A nanobody against a ribose-phosphate pyrophosphokinase N-terminal domain

This site posed a mixed chemical problem: covering a hydrophobic helix, accommodating the charged side chains around it, and satisfying the backbone hydrogen-bonding groups of an adjacent strand. The target was a ribose-phosphate pyrophosphokinase N-terminal domain-containing protein from the FCB group. All structures and effects on binding described here were computed, not measured.

Target sequence: MPELKLFAGRSNPRLAERIAKLVGQRLGECQIRNFSDGEIWVKYAENIRGSDVFIIQSTNPPADNLMELLIMVDAARRASARRVTAVIP

Starting nanobody: QVQLVESGGGLVQAGGSLRLSCAVSGRTFSVYAVGWFRQAPGKEREFVAGIRWSTGRTYVADSAKGRFTISRDNAKNSVYLQMDSLKPEDTALYYCAALAEIGRTGSGIISADLYWGQGTQVTVSS

This is the structural model for those sequences.
């Protein structure tokens, strides 16, 4: 049975924590940084291979929030998550 | 649900320009954003630029700022990447991707996923 893993982007960390508590899950560890050239970099600090991954991100302006979500979804797929779903409150 | 087809890649000299196109079809009403990614040989895929579907607001990675412009033609459901002042390090396979709704709860929480095109090759010669 695949393990469920829950992560959050940076747009609204308080809301993401509240959602995690309501569903009885902790937020997993994910490093999100901006490089000196401004590119958003994402690394999942947990083994997500074969997991069902959910990514919570509020996508309010500015466009960066939505782009961060795009990049986080791509990164999870590249780390061999079985399924990746963006959760947009 | 959503299909994407890239075009416009090719061989260009350093300093030159290319315009990539991404035709978006299917359930286009469900699209939230379109982004361009690229992957050079032996490197991981990286984000280049994106556009919020509803507003047309854009974000361009710093490596491409001032040189690349992303835009949308609403009538054609197409997204463009105008690449100017091209450098050999821009050589890569360029993909467009759409973040699109796949489901919605009764409370209005949206589930979304990425849909990918096949890629178009850009080669910048020195």
């Amino acid at each position: 049975m695949p393990e469920l893993k829950l992560f959050a982007g940076r747009s609204n960390p308080r809301l993401a924590e509240r959602i995690a508590k309501l569903v009885g899950q902790r937020l997993g560890e994910c490093q999100i940084r901006n490089f000196s050239d401004g590119e958003i970099w994402v690394k999942y600090a947990e083994n997500i291979r074969g997991s069902d991954v959910f990514i919570i991100q509020s996508t309010n302006p500015p466009a960066d929030n939505l782009m961060e979500l795009l990049i986080m979804v791509d990164a999870a797929r590249r780390a061999s998550a079985r399924r990746v779903t963006a959760v947009i409150p | 649900q959503v299909q994407l087809v890239e075009s416009g890649g090719g061989l260009v000299q350093a300093g030159g320009s290319l315009r990539l196109s991404c035709a978006v079809s299917g359930r286009t009403f469900s699209v939230y954003a379109v982004g361009w990614f690229r992957q050079a040989p032996g490197k991981e895929r990286e984000f280049v630029a994106g556009i919020r579907w509803s507003t047309g607001r854009t974000y361009v990675a710093d490596s491409a700022k001032g040189r690349f412009t992303i835009s949308r033609d609403n009538a054609k459901n197409s997204v463009y990447l105008q690449m100017d002042s091209l450098k050999p390090e821009d050589t890569a396979l360029y993909y467009c991707a759409a973040l699109a709704e796949i489901g919605r709860t009764g409370s209005g929480i949206i589930s979304a996923d990425l849909y990918w095109g096949q890629g178009t090759q850009v080669t910048v010669s020195s």

Numbering is sequential along each chain and follows no antibody scheme. In the starting model, the binder's framework and CDR loops shared the target helix running from A63 to R78, while CDR3 made backbone hydrogen bonds with target strand residues A86 and I88. Each mutant was compared with the parent sequence, meaning the best design up to that point.

The first mutant combined G to K at position 50 with Y to T at position 59, and predicted affinity fell sharply. In the parent's CDR2, G50 had only grazed target M67, while Y59 had hydrogen-bonded to the backbone of target G38 and rested against I40, D64 and M67. The mutant could not be placed reliably. Crowding by lysine and loss of the aromatic ring were both plausible causes.

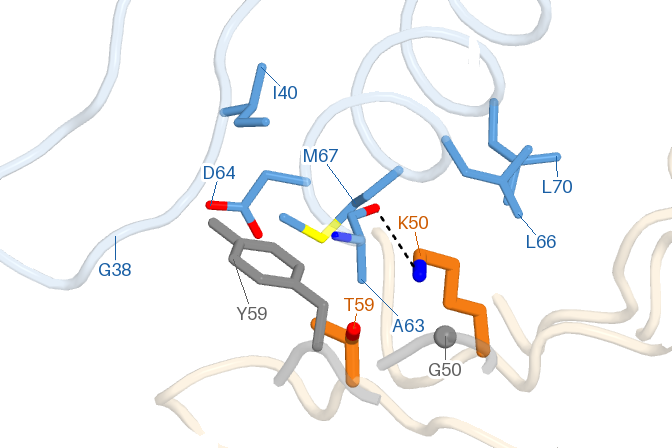
Y to T at position 59 and G to K at position 50, with old side chains gray, new ones orange, and target residues including G38, I40 and M67 blue. The close-ups each come from a single predicted structure, whose polar contacts are dashed; some don't hold up in repeat predictions, and the text doesn't count them.

With Y to I at position 59 and I to V at position 109, the nanobody was predicted to bind worse. The mutations removed the same tyrosine and shortened a CDR3 side chain that had lain against target P89. The binding geometry was uncertain, but isoleucine could not have supplied the tyrosine's hydrogen bond.

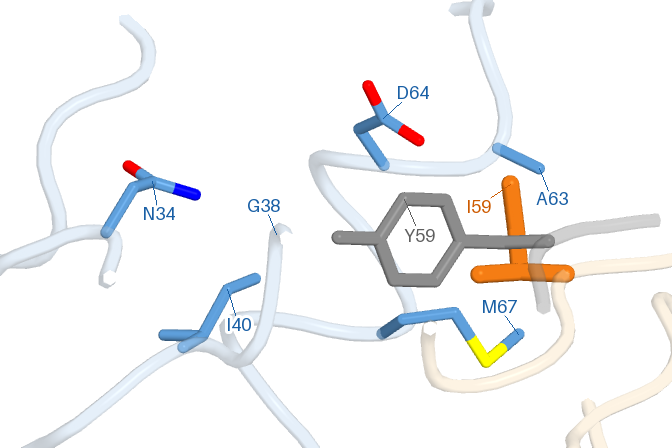
Y to I at position 59, near target G38, I40, D64 and M67.

Pairing I to L at position 51 with L to N at position 99 was computed to be highly unfavorable. Binder I51 had scarcely reached the target, whereas L99 had packed against target L69. No dependable complex emerged, though a polar amide would probably be a poor partner for that leucine.

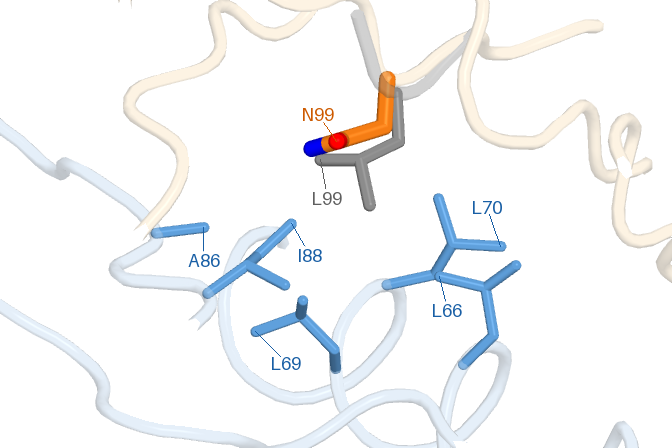
L to N at position 99, overlaid on the parent's pose beside target L66, L69 and L70.

Next came G to S at position 106 and S to L at position 111, and predicted affinity rose sharply. Position 106 made no consistent contact in either form. Binder S111 had only brushed target T85 and A86, but L111 packed against T85 and V87, suggesting a benefit from burying more of the strand. Elsewhere, binder Y32 gained packing and a hydrogen bond with target T59, and binder I109 reached target V87. Both mutations were carried forward.

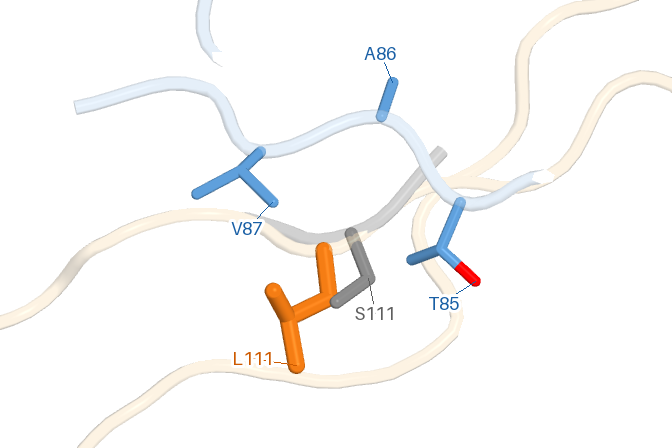
S to L at position 111, beside target T85, A86 and V87.

The mutant with A to L at position 33 and Y to R at position 59 was expected to be a much weaker binder. In CDR1, L33 extended the alanine's contact with target L66 to M67 and L70. Binder R59 formed a salt bridge with target D64 but lost the contact with A63 that tyrosine made in this parent, and binder Y32 stopped packing against target T59. The additions may have cost more in crowding and desolvation than they returned.

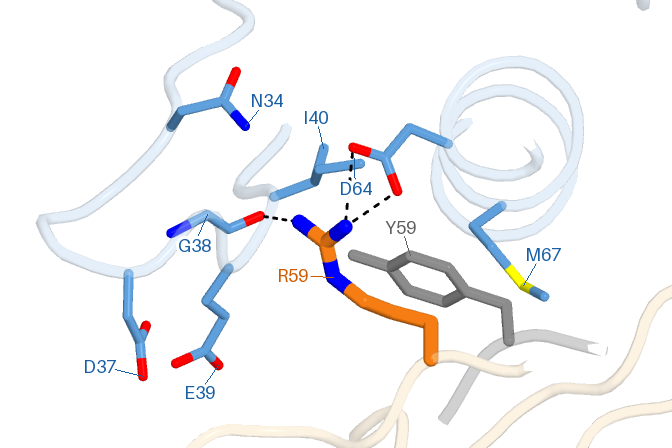
Y to R at position 59, near target G38, D64 and M67.

After V to T at position 31 and L to I at position 111, predicted affinity fell. Neither residue at position 31 engaged the target consistently. Binder I111 kept the contact with target V87 but lost T85, so leucine, which branches farther from the backbone, may have spanned the pair better.

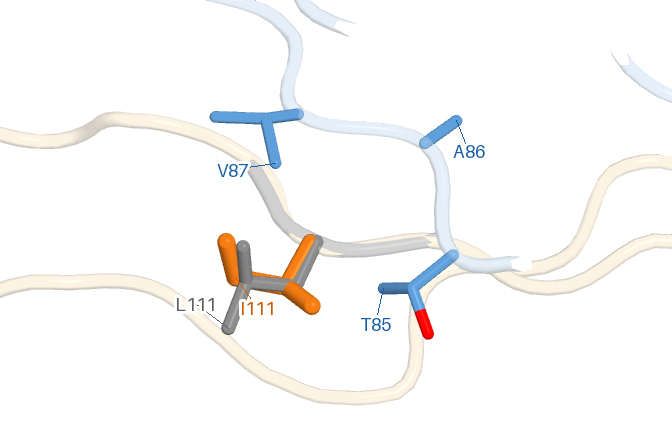
L to I at position 111, alongside target T85, A86 and V87.

Combining A to G at position 33 with A to F at position 112 was computed to be very unfavorable. Binder A33 had touched target L66, and binder A112 had made a backbone hydrogen bond with target A86. The mutant had no trustworthy placement. A phenyl ring might have forced the paired backbones apart, while glycine removed a small hydrophobic contact.

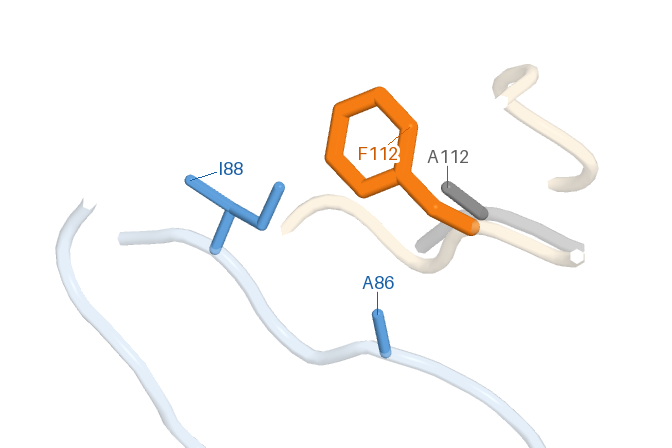
A to F at position 112, next to target A86 and I88.

A mutant carrying A to N at position 33 and Y to R at position 59 was predicted to bind far worse. Binder N33 kept its contact with target L66, hydrogen-bonded to that residue's backbone and reached L70. Binder R59 bonded to target G38 and D64 but gave up the tyrosine's packing along the helix. Binder Y32 also lost target T59 and I88, and binder D62 approached the like-charged target E39. New polar bonds apparently did not make up for the lost packing.

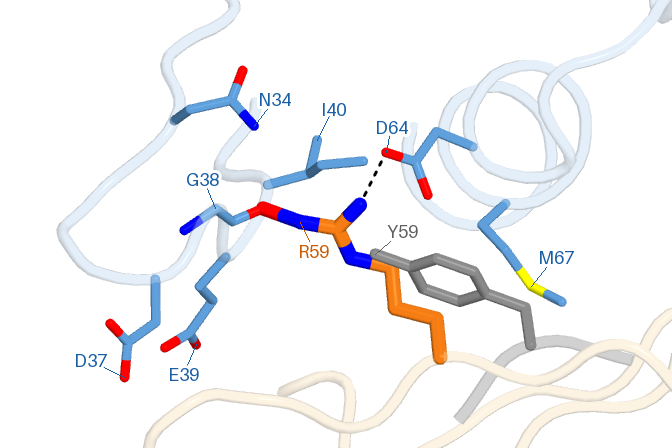
Y to R at position 59, with target G38, E39, D64 and M67.

When L to K at position 99 accompanied I to F at position 110, predicted affinity fell steeply. Binder L99 had rested on target L69 and L70, and binder I110 had held target I88 through both packing and a backbone hydrogen bond. The new contacts could not be established, but burying a charge among leucines was a likely penalty.

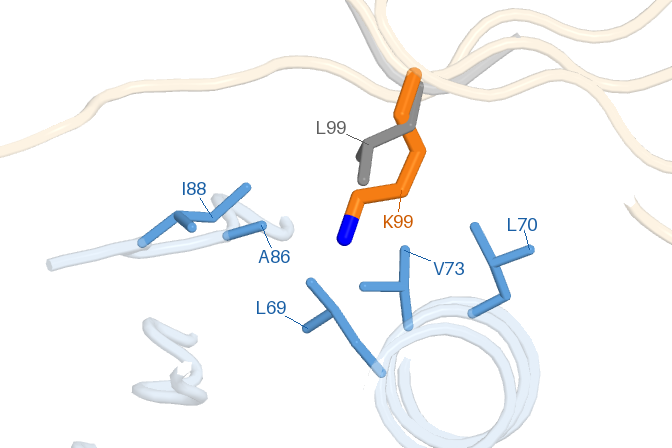
L to K at position 99, overlaid on the parent's pose near target L69, L70 and V73.

Together, I to F at position 109 and A to V at position 112 were expected to give a much weaker binder. Binder F109 kept target V87 and P89 and exchanged I88 for I19. Binder V112 retained the backbone bond to target A86 and added packing against A86 and I88, while binder I110 lost its own packing against I88. Valine may have displaced this neighbor.

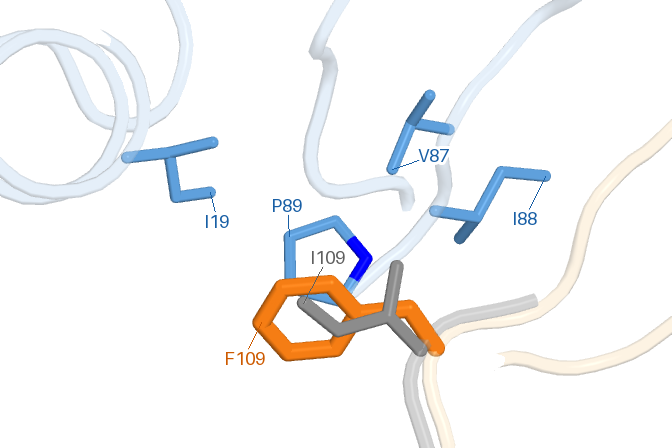
I to F at position 109, among target I19, V87, I88 and P89.

The combination of Y to W at position 32 and Y to H at position 59 was computed to be strongly unfavorable. Binder Y32 had hydrogen-bonded to target T59 and packed against T59, L66 and I88, whereas W32 only skimmed the surface. Binder H59 hydrogen-bonded to target D64 but kept only M67 of the tyrosine's packing partners. Reduced burial at either position could have explained the result.

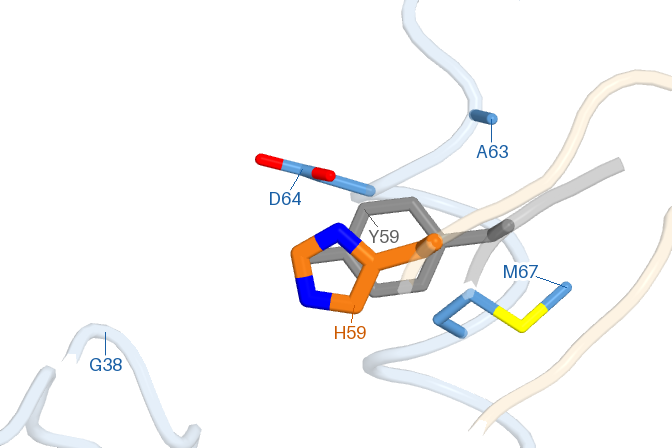
Y to H at position 59, near target A63, D64 and M67.

With R to S at position 57 and I to F at position 109, predicted affinity rose. Binder R57 had lacked a stable contact, and S57 only lightly touched target A63. Binder F109 again reached target I19 while keeping V87 and P89. Binder Y59 regained target G38 and I40 and binder A33 reached target L70, although binder Y32 lost its hold on target T59 and L66. Neither mutation was tested alone, but the result cast suspicion on V112 in the earlier F109 mutant. This became the parent sequence.

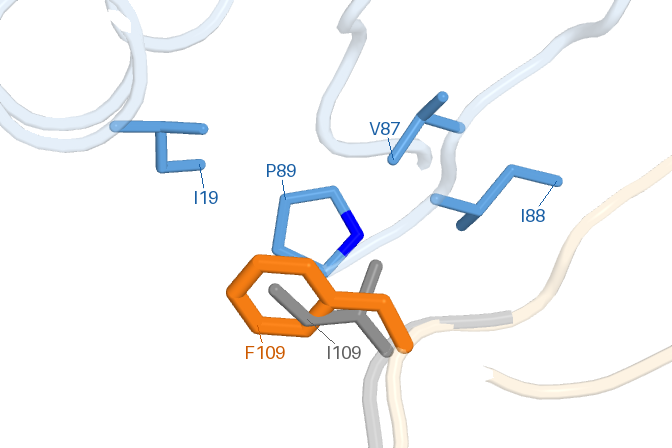
I to F at position 109, shown with target I19, V87 and P89.

Introducing I to F at position 110 and A to V at position 112 gave a mutant predicted to bind much worse. Both backbone bonds to the strand survived, but binder F110 lacked the isoleucine's packing against target I88, which binder V112 now touched. Binder Y32 also reached I88, and binder A33 lost target L70. As before, valine at 112 coincided with lost packing at 110, suggesting competition for space.

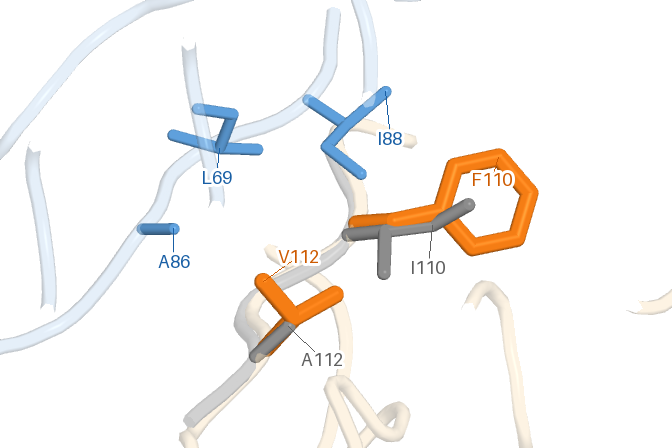
A to V at position 112 and I to F at position 110, beside target L69, A86 and I88.

The pair R to H at position 52 and I to Y at position 102 was computed to be unfavorable. Binder H52 kept target L66 and added A63, but lost the arginine's hydrogen bond to the backbone of target T59. Binder Y102 turned a marginal contact with target T85 into packing and a hydrogen bond. Among other shifts, binder F47 left target M67. The gains apparently did not offset the losses.

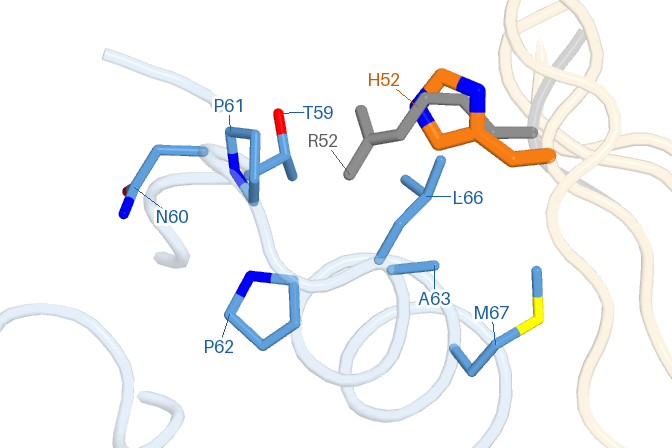
R to H at position 52, near target T59, A63 and L66.

Following G to L at position 35 and L to A at position 99, predicted affinity fell a long way. Binder G35 had hardly met target L70, while L35 packed against M67 and L70. Binder A99 kept target L70 but no longer reached L69. Added bulk elsewhere on the helix seemed a poor substitute for the reach of L99, and may itself have caused crowding.

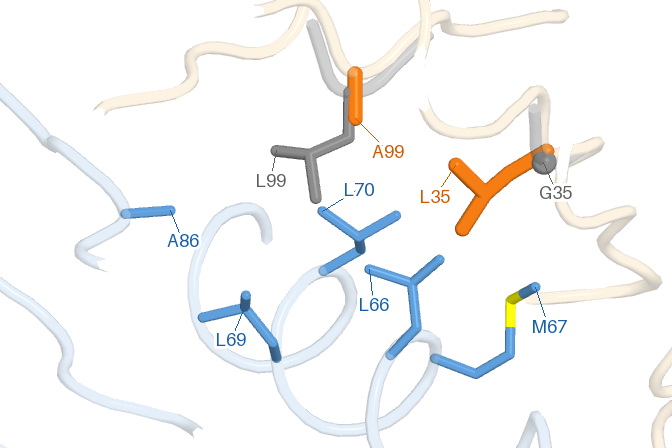
L to A at position 99 and G to L at position 35, with target M67, L69 and L70.

The mutant with Y to Q at position 32 and D to E at position 113 was expected to be a stronger binder. Binder Y32 was by now only grazing target L66, and Q32 was similarly peripheral. Binder D113 had formed a salt bridge with target R77, whereas the longer E113 paired with target R83. That pairing may have had better geometry, though the contacts did not clearly explain the gain. Both mutations joined the parent sequence.

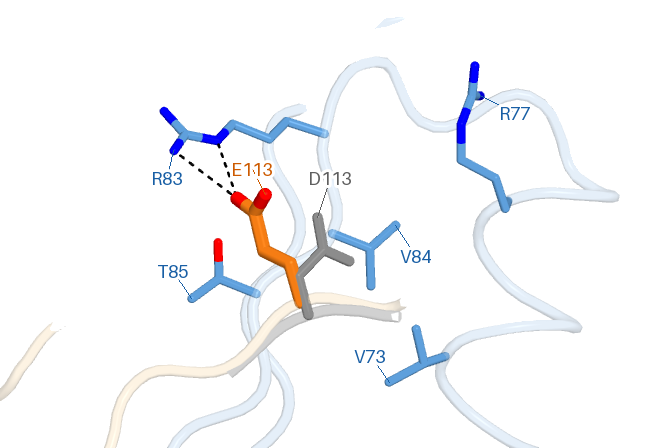
D to E at position 113, near target R77 and R83.

With F to Y at position 109 and A to P at position 112, the nanobody was predicted to bind far worse. Binder Y109 kept target V87 but lost I19 and P89. Binder P112 touched target V73, V84, T85 and A86, yet the backbone bond to A86 vanished, consistent with proline having no amide hydrogen. The salt bridge from binder E113 to target R83 also broke. Disrupted strand pairing probably contributed.

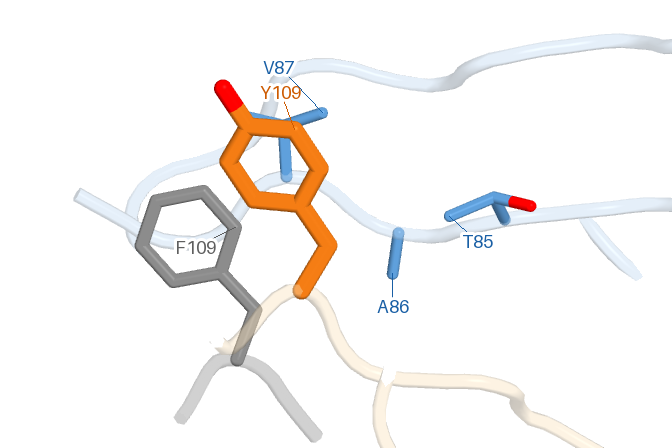
F to Y at position 109, with the parent overlaid on the mutant's pose beside target T85, A86 and V87.

Combining R to W at position 52 with T to F at position 58 was computed to be highly unfavorable. Binder W52 lay against target T59 and L66 without the arginine's hydrogen bond, while position 58 stayed at the fringe of target A63. As with histidine, packing seemed unable to replace that bond.

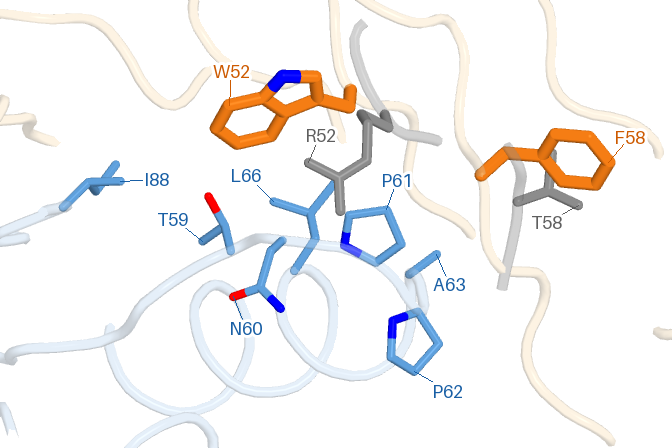
R to W at position 52 and T to F at position 58, near target T59, A63 and L66.

The best design overall was predicted to bind far better than the start, and its interface was modelled with confidence. It carried Y to Q at position 32, R to S at 57, G to S at 106, I to F at 109, S to L at 111 and D to E at 113.

Final nanobody: QVQLVESGGGLVQAGGSLRLSCAVSGRTFSVQAVGWFRQAPGKEREFVAGIRWSTGSTYVADSAKGRFTISRDNAKNSVYLQMDSLKPEDTALYYCAALAEIGRTSSGFILAELYWGQGTQVTVSS

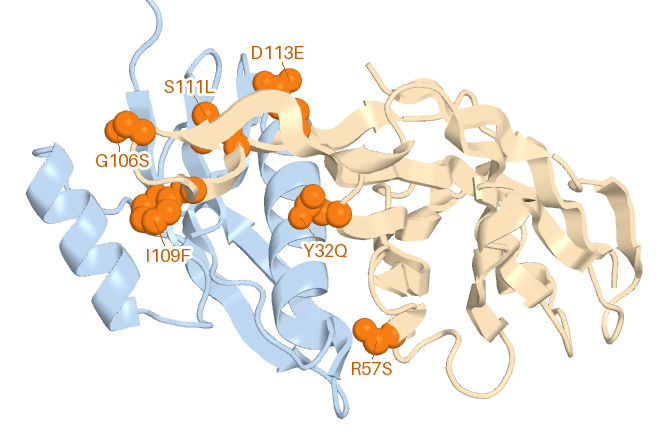
The final complex, with the target pale blue, the binder pale orange and side chains that differ from the start as orange spheres.

Along the target's strand, the predictions favored a CDR3 that paired with the backbone and covered the adjoining side chains. Binder I110 and the small A112 supplied the backbone bonds, F109 covered target I19, V87 and P89, and binder L111 spanned target T85 and V87. An acidic residue at binder position 113 met a target arginine.

Along the helix, they favored leucine at binder position 99, alanine at 33 and glycine at 35 and 50, with binder R52 and Y59 each combining packing with a hydrogen bond to the target's backbone. Binder F37, F47, L114 and W116 completed the cover, and binder E44 and R45 paired with target R78 and D74, respectively, though none of these was varied.

The predictions disfavored mutants with polar or shorter residues at binder position 99, bulk or proline at 112, or any of the tested replacements for A33, R52, Y59 and I110, even when new contacts appeared. Because mutations always came in pairs, these preferences for individual positions remain inferences.